Target, the archaeal large ribosomal subunit protein uL23: MTSILYPVTNEKAIGLIEFQNTLTFVVETKSTKPMIKKDVEELFEVKVAEVNTLITPSGKKRAYVRLKEGFKADDVAAKLKIV

Starting design, a 65-residue minibinder: PSKFDIGIEKFEELLEKTDDPKIREKILDRIDYAKRAKKEEDPEIKRGTLIIIGFMIKYLEKAVQ

The two are predicted to dock like this:
Amino acid sequence: MTSILYPVTNEKAIGLIEFQNTLTFVVETKSTKPMIKKDVEELFEVKVAEVNTLITPSGKKRAYVRLKEGFKADDVAAKLKIV
Amino acid sequence: PSKFDIGIEKFEELLEKTDDPKIREKILDRIDYAKRAKKEEDPEIKRGTLIIIGFMIKYLEKAVQ
Repeated sequence: MTSILYPVTNEKAIGLIEFQNTLTFVVETKSTKPMIKKDVEELFEVKVAEVNTLITPSGKKRAYVRLKEGFKADDVAAKLKIV
Repeated sequence: PSKFDIGIEKFEELLEKTDDPKIREKILDRIDYAKRAKKEEDPEIKRGTLIIIGFMIKYLEKAVQ
């Protein structure tokens, strides 16, 4: 099962990249935090410190993925063309 | 053919290159993902999904070699 669907690109998500080293994705509803961590690490060749998830009012699952020290969310965001 | 069709063809080519059942399952799941994303109407979601598909293809190309 593929966890990562697409990146969130709003102003709040961009702020999280800059100030909290955190990427935001919409993910499959059935995905778990360990699955999301594994998939992000594999796809973007980074290490993940923490994953937090929530269900939005629209029924979509969002994942907030904080990268470990030594990996910059800003670099990944450039590859995702968020900026 | 749409950019999603190009992505699906790429996944299908990768599927022919491996007999590993775990890798084959991942490729089949990503074909299903791309087919679902093709039906998405929101152009920003489609754009973001195509970028993710590109990363998935690069990852799988390494895994089948």

The site combined the target's N-terminal stretch, M1 to P7, with a hydrophobic patch around its helical residues L43, F44 and L80. Helix 2 of the starting binder lay along the N-terminal stretch, while helix 3 covered the patch with I51 and F55. At the edges, binder R36 and K62 formed salt bridges with target E28 and E45. All structures here are computed models, and all binding outcomes are predictions drawn from them, not measurements.

## Variant 1: I51L

Given I51L, the binder was predicted to bind the target worse. On helix 3, I51 had rested against target L80 and K81, whereas leucine kept only L80. Moving the side chain's branch point probably spoiled the fit, and a new hydrogen bond from binder E44 to target T9 did not compensate. The starting design remained the current lead.

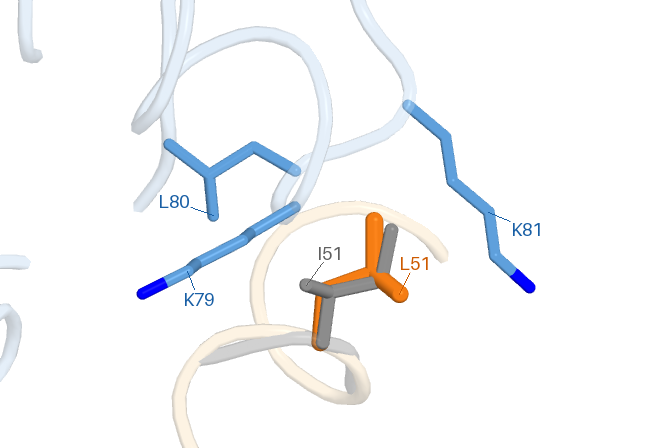
I51L beside target K79, L80 and K81, with the old side chain in gray, the new one in orange and target residues in blue. In every panel, a dashed line is a polar contact in that particular model; some don't hold up in repeat predictions, and the text doesn't count them.

## Variant 2: Y33H

Incorporating Y33H greatly boosted predicted affinity. Like tyrosine, histidine at this helix 2 position lay against target L5 and hydrogen-bonded to its backbone. The gains came elsewhere: binder K26 met target T2, binder R30 bonded to the backbone of target I4, and binder I52 reached target L5. The smaller ring may have let the binder settle closer to the N-terminal stretch. This variant became the current lead.

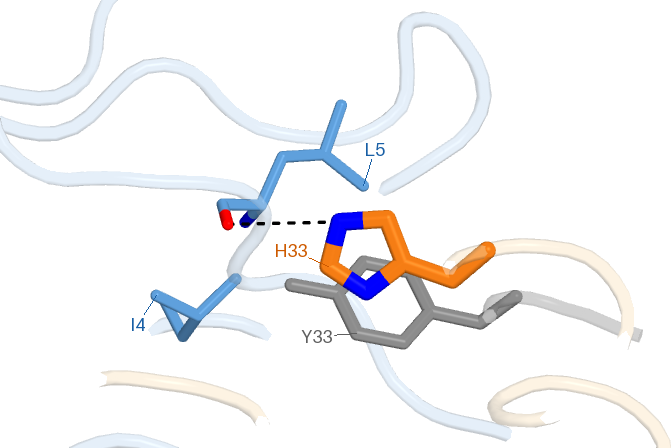
Y33H beside target I4 and L5.

## Variant 3: G48F

After G48F, the modelled interface was far less stable. G48, on helix 3, had only grazed target Y6 and P7. Phenylalanine pressed against target I4 through P7 and L80, but the binder shifted, losing its hydrogen bonds to the backbone of target I4 and L5. Glycine probably left room for a close approach that a bulky ring blocked. The change was dropped.

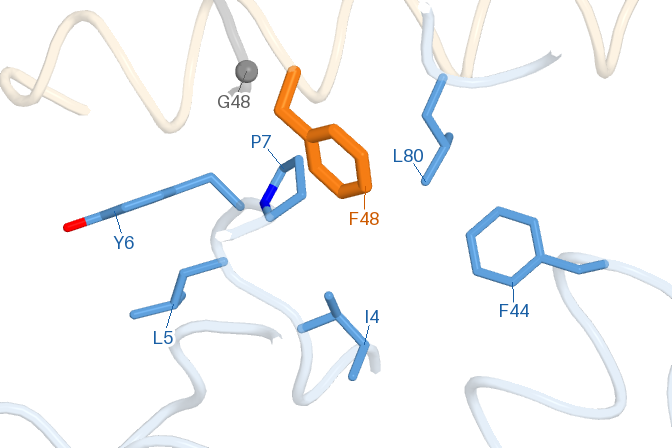
G48F among target I4, L5, Y6, P7, F44 and L80.

## Variant 4: E25Q

For E25Q, computed binding was about steady. E25, on helix 2, had been only marginally in touch with target M1, and glutamine made no lasting contact. Binder M56 also parted from target T2. The charge at this peripheral position seemed to matter little, and the current lead was unchanged.

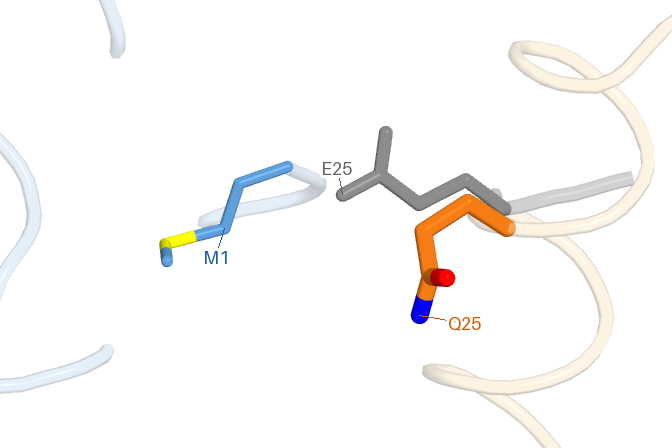
E25Q near target M1.

## Variant 5: E44N/R47V/F55W

Swapped into the current lead, E44N/R47V/F55W severely impaired predicted binding. On helix 3, positions 44 and 47 gave up their faint contacts with the target. Tryptophan at 55 stayed against target L43, F44 and K79 and added a hydrogen bond to the K79 backbone, but lost L80. The larger ring may have suited the patch poorly, although the other changes could share the blame. None was kept.

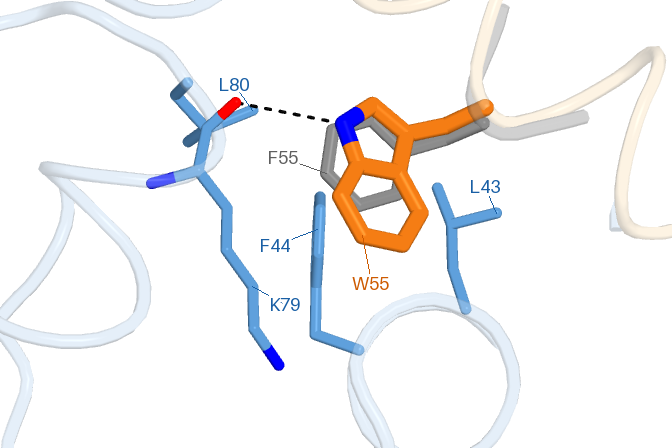
F55W beside target L43, F44, K79 and L80.

## Variant 6: Y59H

Predicted binding after Y59H remained comparable. On helix 3, histidine still lay against target E42 but lacked tyrosine's hydrogen bond to it, and binder I52 slipped off target L5. That bond was apparently worth little, as is common where water competes for polar groups. The current lead kept Y59.

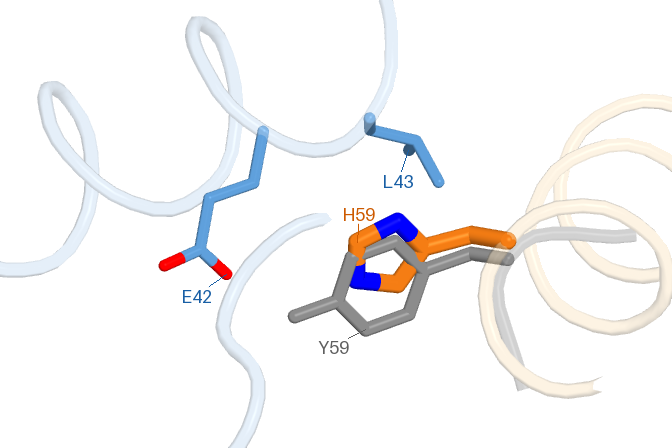
Y59H beside target E42 and L43.

## Variant 7: E16K/H33Y/I52L

Given E16K/H33Y/I52L, the binder was expected to bind far worse. Position 16, on helix 1, was out of contact with either side chain. With tyrosine back at 33, the contacts of binder K26 with target T2 and binder R30 with target I4 disappeared again. Leucine at 52, on helix 3, kept target P7 but traded I4 and L5 for F44. Undoing Y33H plausibly explained much of the loss, and the variant was set aside.

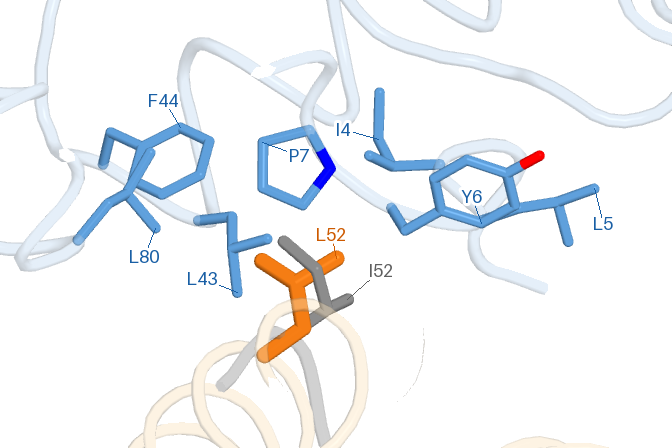
I52L among target I4, L5, P7 and F44.

## Variant 8: K26R/G48N/I52E

Incorporating K26R/G48N/I52E sharply reduced predicted affinity. The binder could not be placed reliably, so its new contacts were unknown. In the current lead, K26 on helix 2 formed a salt bridge with target E42, and I52 nestled against target I4, L5 and P7. Burying a carboxylate among those nonpolar residues was a likely problem, as was crowding at 48, but neither was tested alone. The changes were discarded.

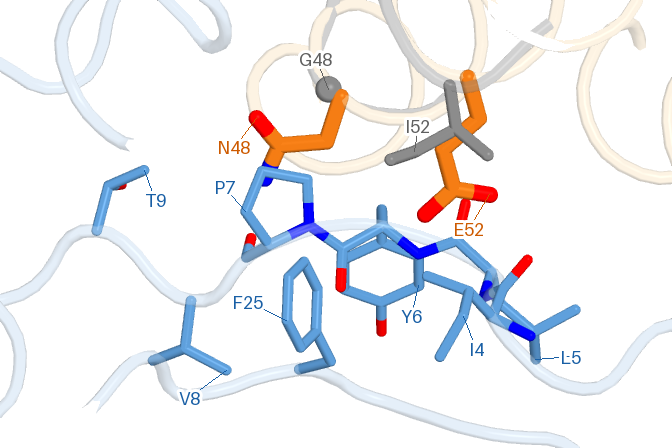
I52E and G48N near target I4 to T9, with the variant laid onto the earlier design's pose.

## Variant 9: E25A/R36A/E44R

The interface after E25A/R36A/E44R was predicted to be much less stable, and no dependable binding arrangement emerged. Alanine at 36, on helix 2, could not maintain the salt bridge to target E28. Binder E25 and E44 had merely brushed target M1 and T9, respectively. Either the missing bridge or the charge reversal at 44 could have been responsible. The current lead stood.

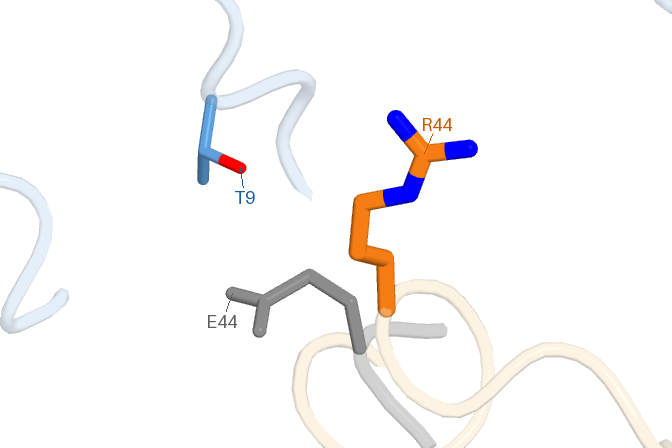
E44R near target T9, with the variant superimposed on the earlier design's pose.

## Variant 10: D29W/R30I/R47E

For D29W/R30I/R47E, predicted binding was higher. On helix 2, D29 had scarcely reached target M1 and T2. Tryptophan spread across M1, T2, I4 and L5 and hydrogen-bonded to the T2 backbone. Isoleucine at 30 gave up arginine's hydrogen bonds to target T2 and I4, and glutamate at 47 made no persistent contact.

The binder also shifted. Its E25 bonded to the backbone of target M1, its E44 bonded to target Y6, and its loop residue D42 formed a salt bridge with target K60, while its I52 drew away from target I4 and L5. The broad indole ring seemed well matched to the largely nonpolar N-terminal stretch, though this variant alone could not assign credit. It became the current lead, carrying all three changes along with Y33H.

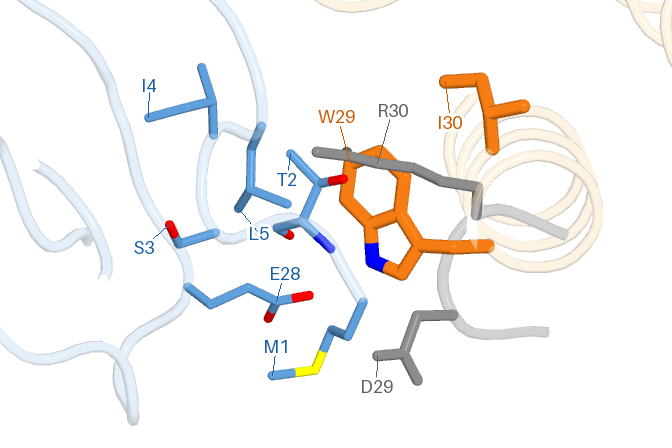
D29W and R30I beside target M1 to L5 and E28.

## Variant 11: W29D

Introduced into the current lead, W29D strongly impaired computed binding. Aspartate touched only target T2, and the binder moved, losing its hydrogen bonds to the backbone of target M1 and L5 and the bridge from its D42 to target K60. This single reversal isolated the tryptophan and suggested that it had driven the preceding gain. W29 stayed.

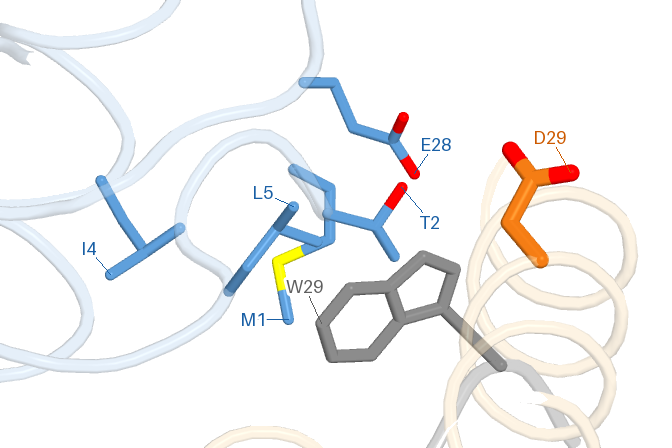
W29D beside target M1, T2, I4 and L5.

## Variant 12: W29D/E41K/T49M

Modelled binding deteriorated after W29D/E41K/T49M. Here aspartate hydrogen-bonded to target M1 and T2 but did not cover I4 and L5 as tryptophan had. Methionine at 49, on helix 3, made firmer contact with target Y6, while binder loop position 41 stayed clear of the target. Binder K26 and D42 lost their salt bridges, and H33 its backbone hydrogen bond. The new contacts apparently offered only partial compensation, and the variant was not kept.

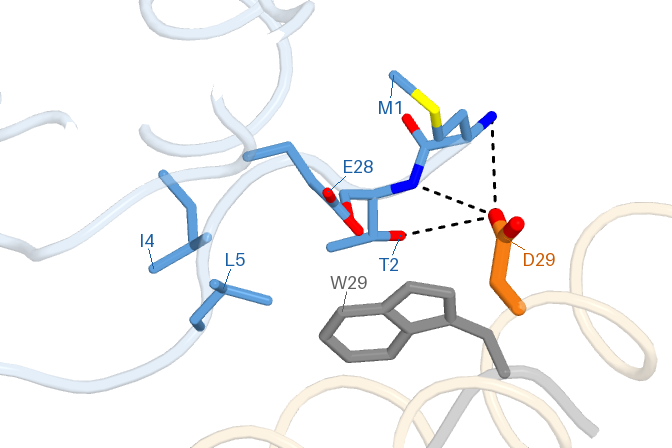
W29D with target M1, T2, I4, L5 and E28.

## Variant 13: I30Y

Given I30Y, the binder was predicted to bind much worse. Isoleucine had stayed off the target, whereas tyrosine leaned on target T2. Meanwhile binder E25 and W29 lost their hold on target M1, and binder D42 its bridge to target K60. A second large ring next to W29 may have disturbed the seating of the target's N-terminus. The current lead kept I30.

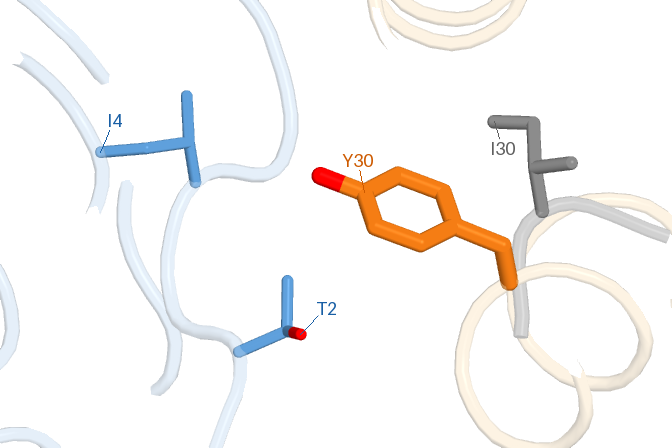
I30Y beside target T2 and I4.

## Variant 14: E44R/Y59F/K62R

Incorporating E44R/Y59F/K62R, all on helix 3, greatly reduced expected affinity and left the binder's placement uncertain. In the current lead, E44 hydrogen-bonded to target Y6 and paired with target K60, which arginine would tend to repel. Phenylalanine at 59 lacked the hydroxyl that bonded to target E42, and K62 had hardly engaged target E45. Since Y59H had been tolerated earlier, E44R was the likeliest cause, though it was never tried alone. Nothing was carried forward.

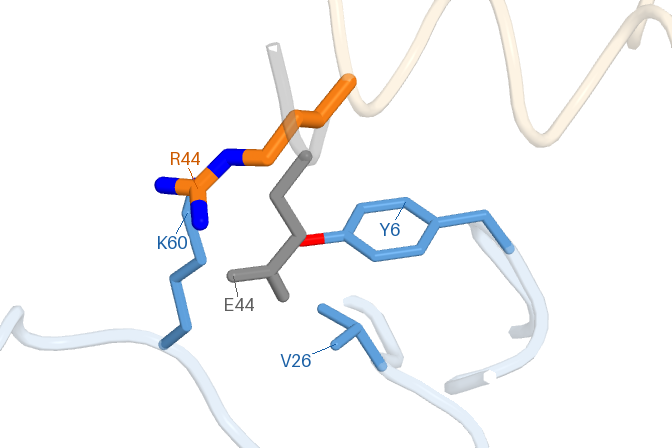
E44R with target Y6, V26 and K60.

## Variant 15: W29D/I30Y/A63L

After W29D/I30Y/A63L, the computed interface was less stable. Aspartate at 29 held only target M1, tyrosine at 30 touched target T2, and position 63 on helix 3 remained out of contact. The links from binder D42 to target K60 and binder E44 to target Y6 were lost. The penalty was smaller than for W29D or I30Y alone, perhaps because removing one ring made room for the other. The current lead was retained.

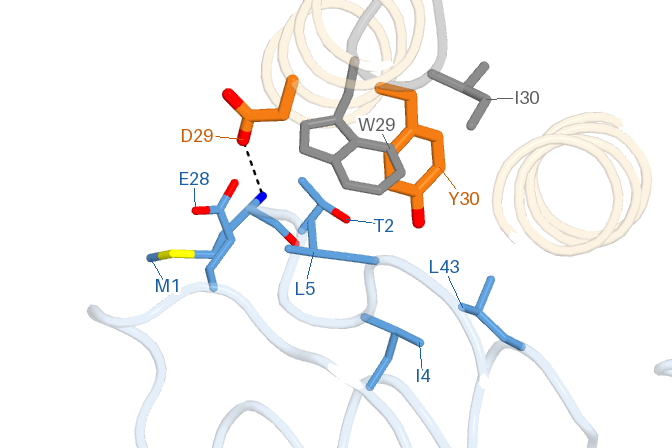
W29D and I30Y near target M1, T2, I4 and L5.

## Variant 16: E25R/K26A/I51N

For E25R/K26A/I51N, predicted binding was far lower. Arginine at 25 lost the bond to target M1 and sat near the like charge of target K38, while alanine at 26 removed the salt bridge to target E42. Asparagine at 51 hydrogen-bonded to the backbone of target L80 but abandoned isoleucine's nonpolar contacts with P7 and I82. The binder shifted as well. Any of these changes could have contributed, and all were dropped.

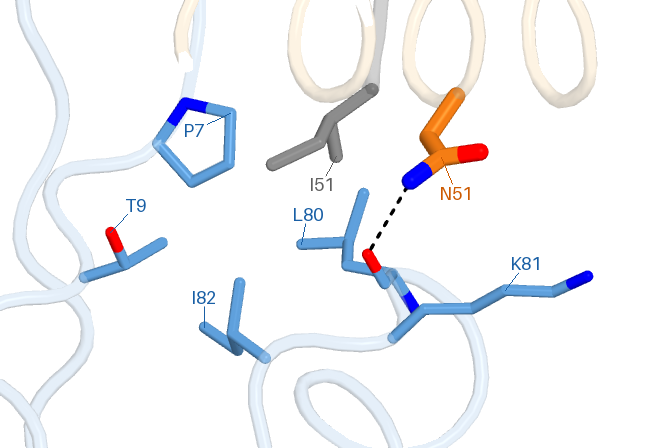
I51N among target P7, L80, K81 and I82.

## Variant 17: E25Q/W29D/H33K

Swapped into the current lead, E25Q/W29D/H33K left predicted binding about the same. Glutamine at 25 lost the bond to target M1, and aspartate at 29 touched only that residue. Lysine at 33 still lay against target L5 but hydrogen-bonded to the backbone of T2, as W29 had done. Its flexible chain may have taken over part of tryptophan's role, although the contacts did not fully explain the result. The current lead was not replaced.

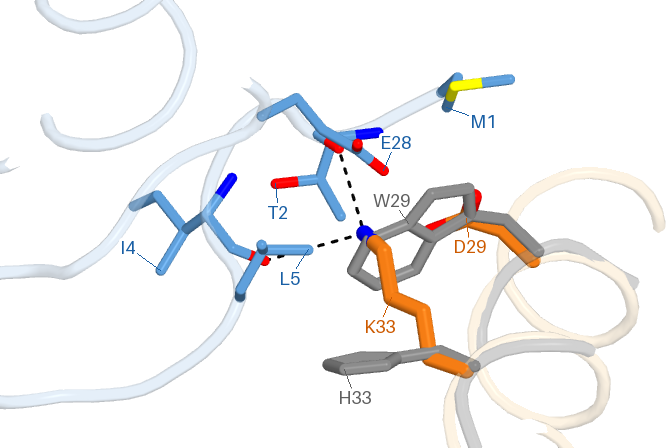
W29D and H33K beside target M1, T2, I4, L5 and E28.

## Variant 18: E44L/I45F/I52F

Predicted binding deteriorated after E44L/I45F/I52F, all on helix 3. Leucine at 44 could form neither the hydrogen bond to target Y6 nor the salt bridge to target K60, and phenylalanine at 45 kept Y6 but lost K60. Phenylalanine at 52 reached target I4 and L43, while binder I51 came off target L80. Added hydrophobic bulk apparently did not repay the lost contacts, and the changes were not adopted.

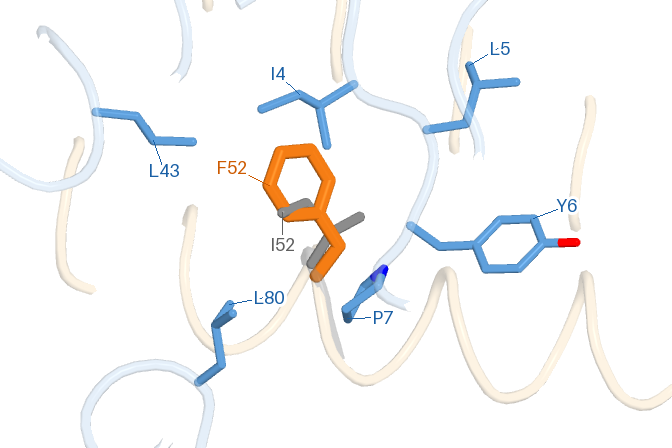
I52F among target I4, L5, L43 and L80.

## The final design and what the target favors

The best design was variant 10, which carried D29W/R30I/Y33H/R47E relative to the start. It was predicted to bind far better than the starting design, with a confidently modelled interface.

Final sequence: PSKFDIGIEKFEELLEKTDDPKIREKILWIIDHAKRAKKEEDPEIKEGTLIIIGFMIKYLEKAVQ

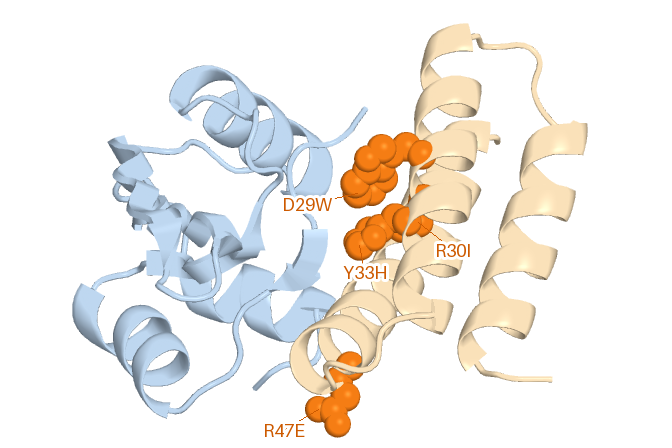
The final complex, with the target in pale blue, the binder in pale orange and side chains that differ from the start as orange spheres.

Along the target's N-terminal stretch, the predictions favor side chains that both cover nonpolar surface and hydrogen-bond to backbone. Binder W29 and H33 had the clearest support, each from a single change. Losing W29 was tolerated only in the variant with K33 and Q25.

On helix 3, they favor keeping hydrophobic I51 and F55 over the patch around target L80, with isoleucine preferred to leucine at 51. Evidence from combined changes also points to a nonpolar residue at 52 and to complementary charges at the rim: binder D42 and E44 facing target K60, and binder K26 facing target E42. Binder positions 25 and 59 accepted other polar residues.

The predictions disfavor a bulky ring at binder position 48, or at 30 beside W29, and less certainly arginine at 44 or polar residues at 51 and 52. Extra local contact was no advantage when it cost the binder its hold on the target's N-terminal backbone.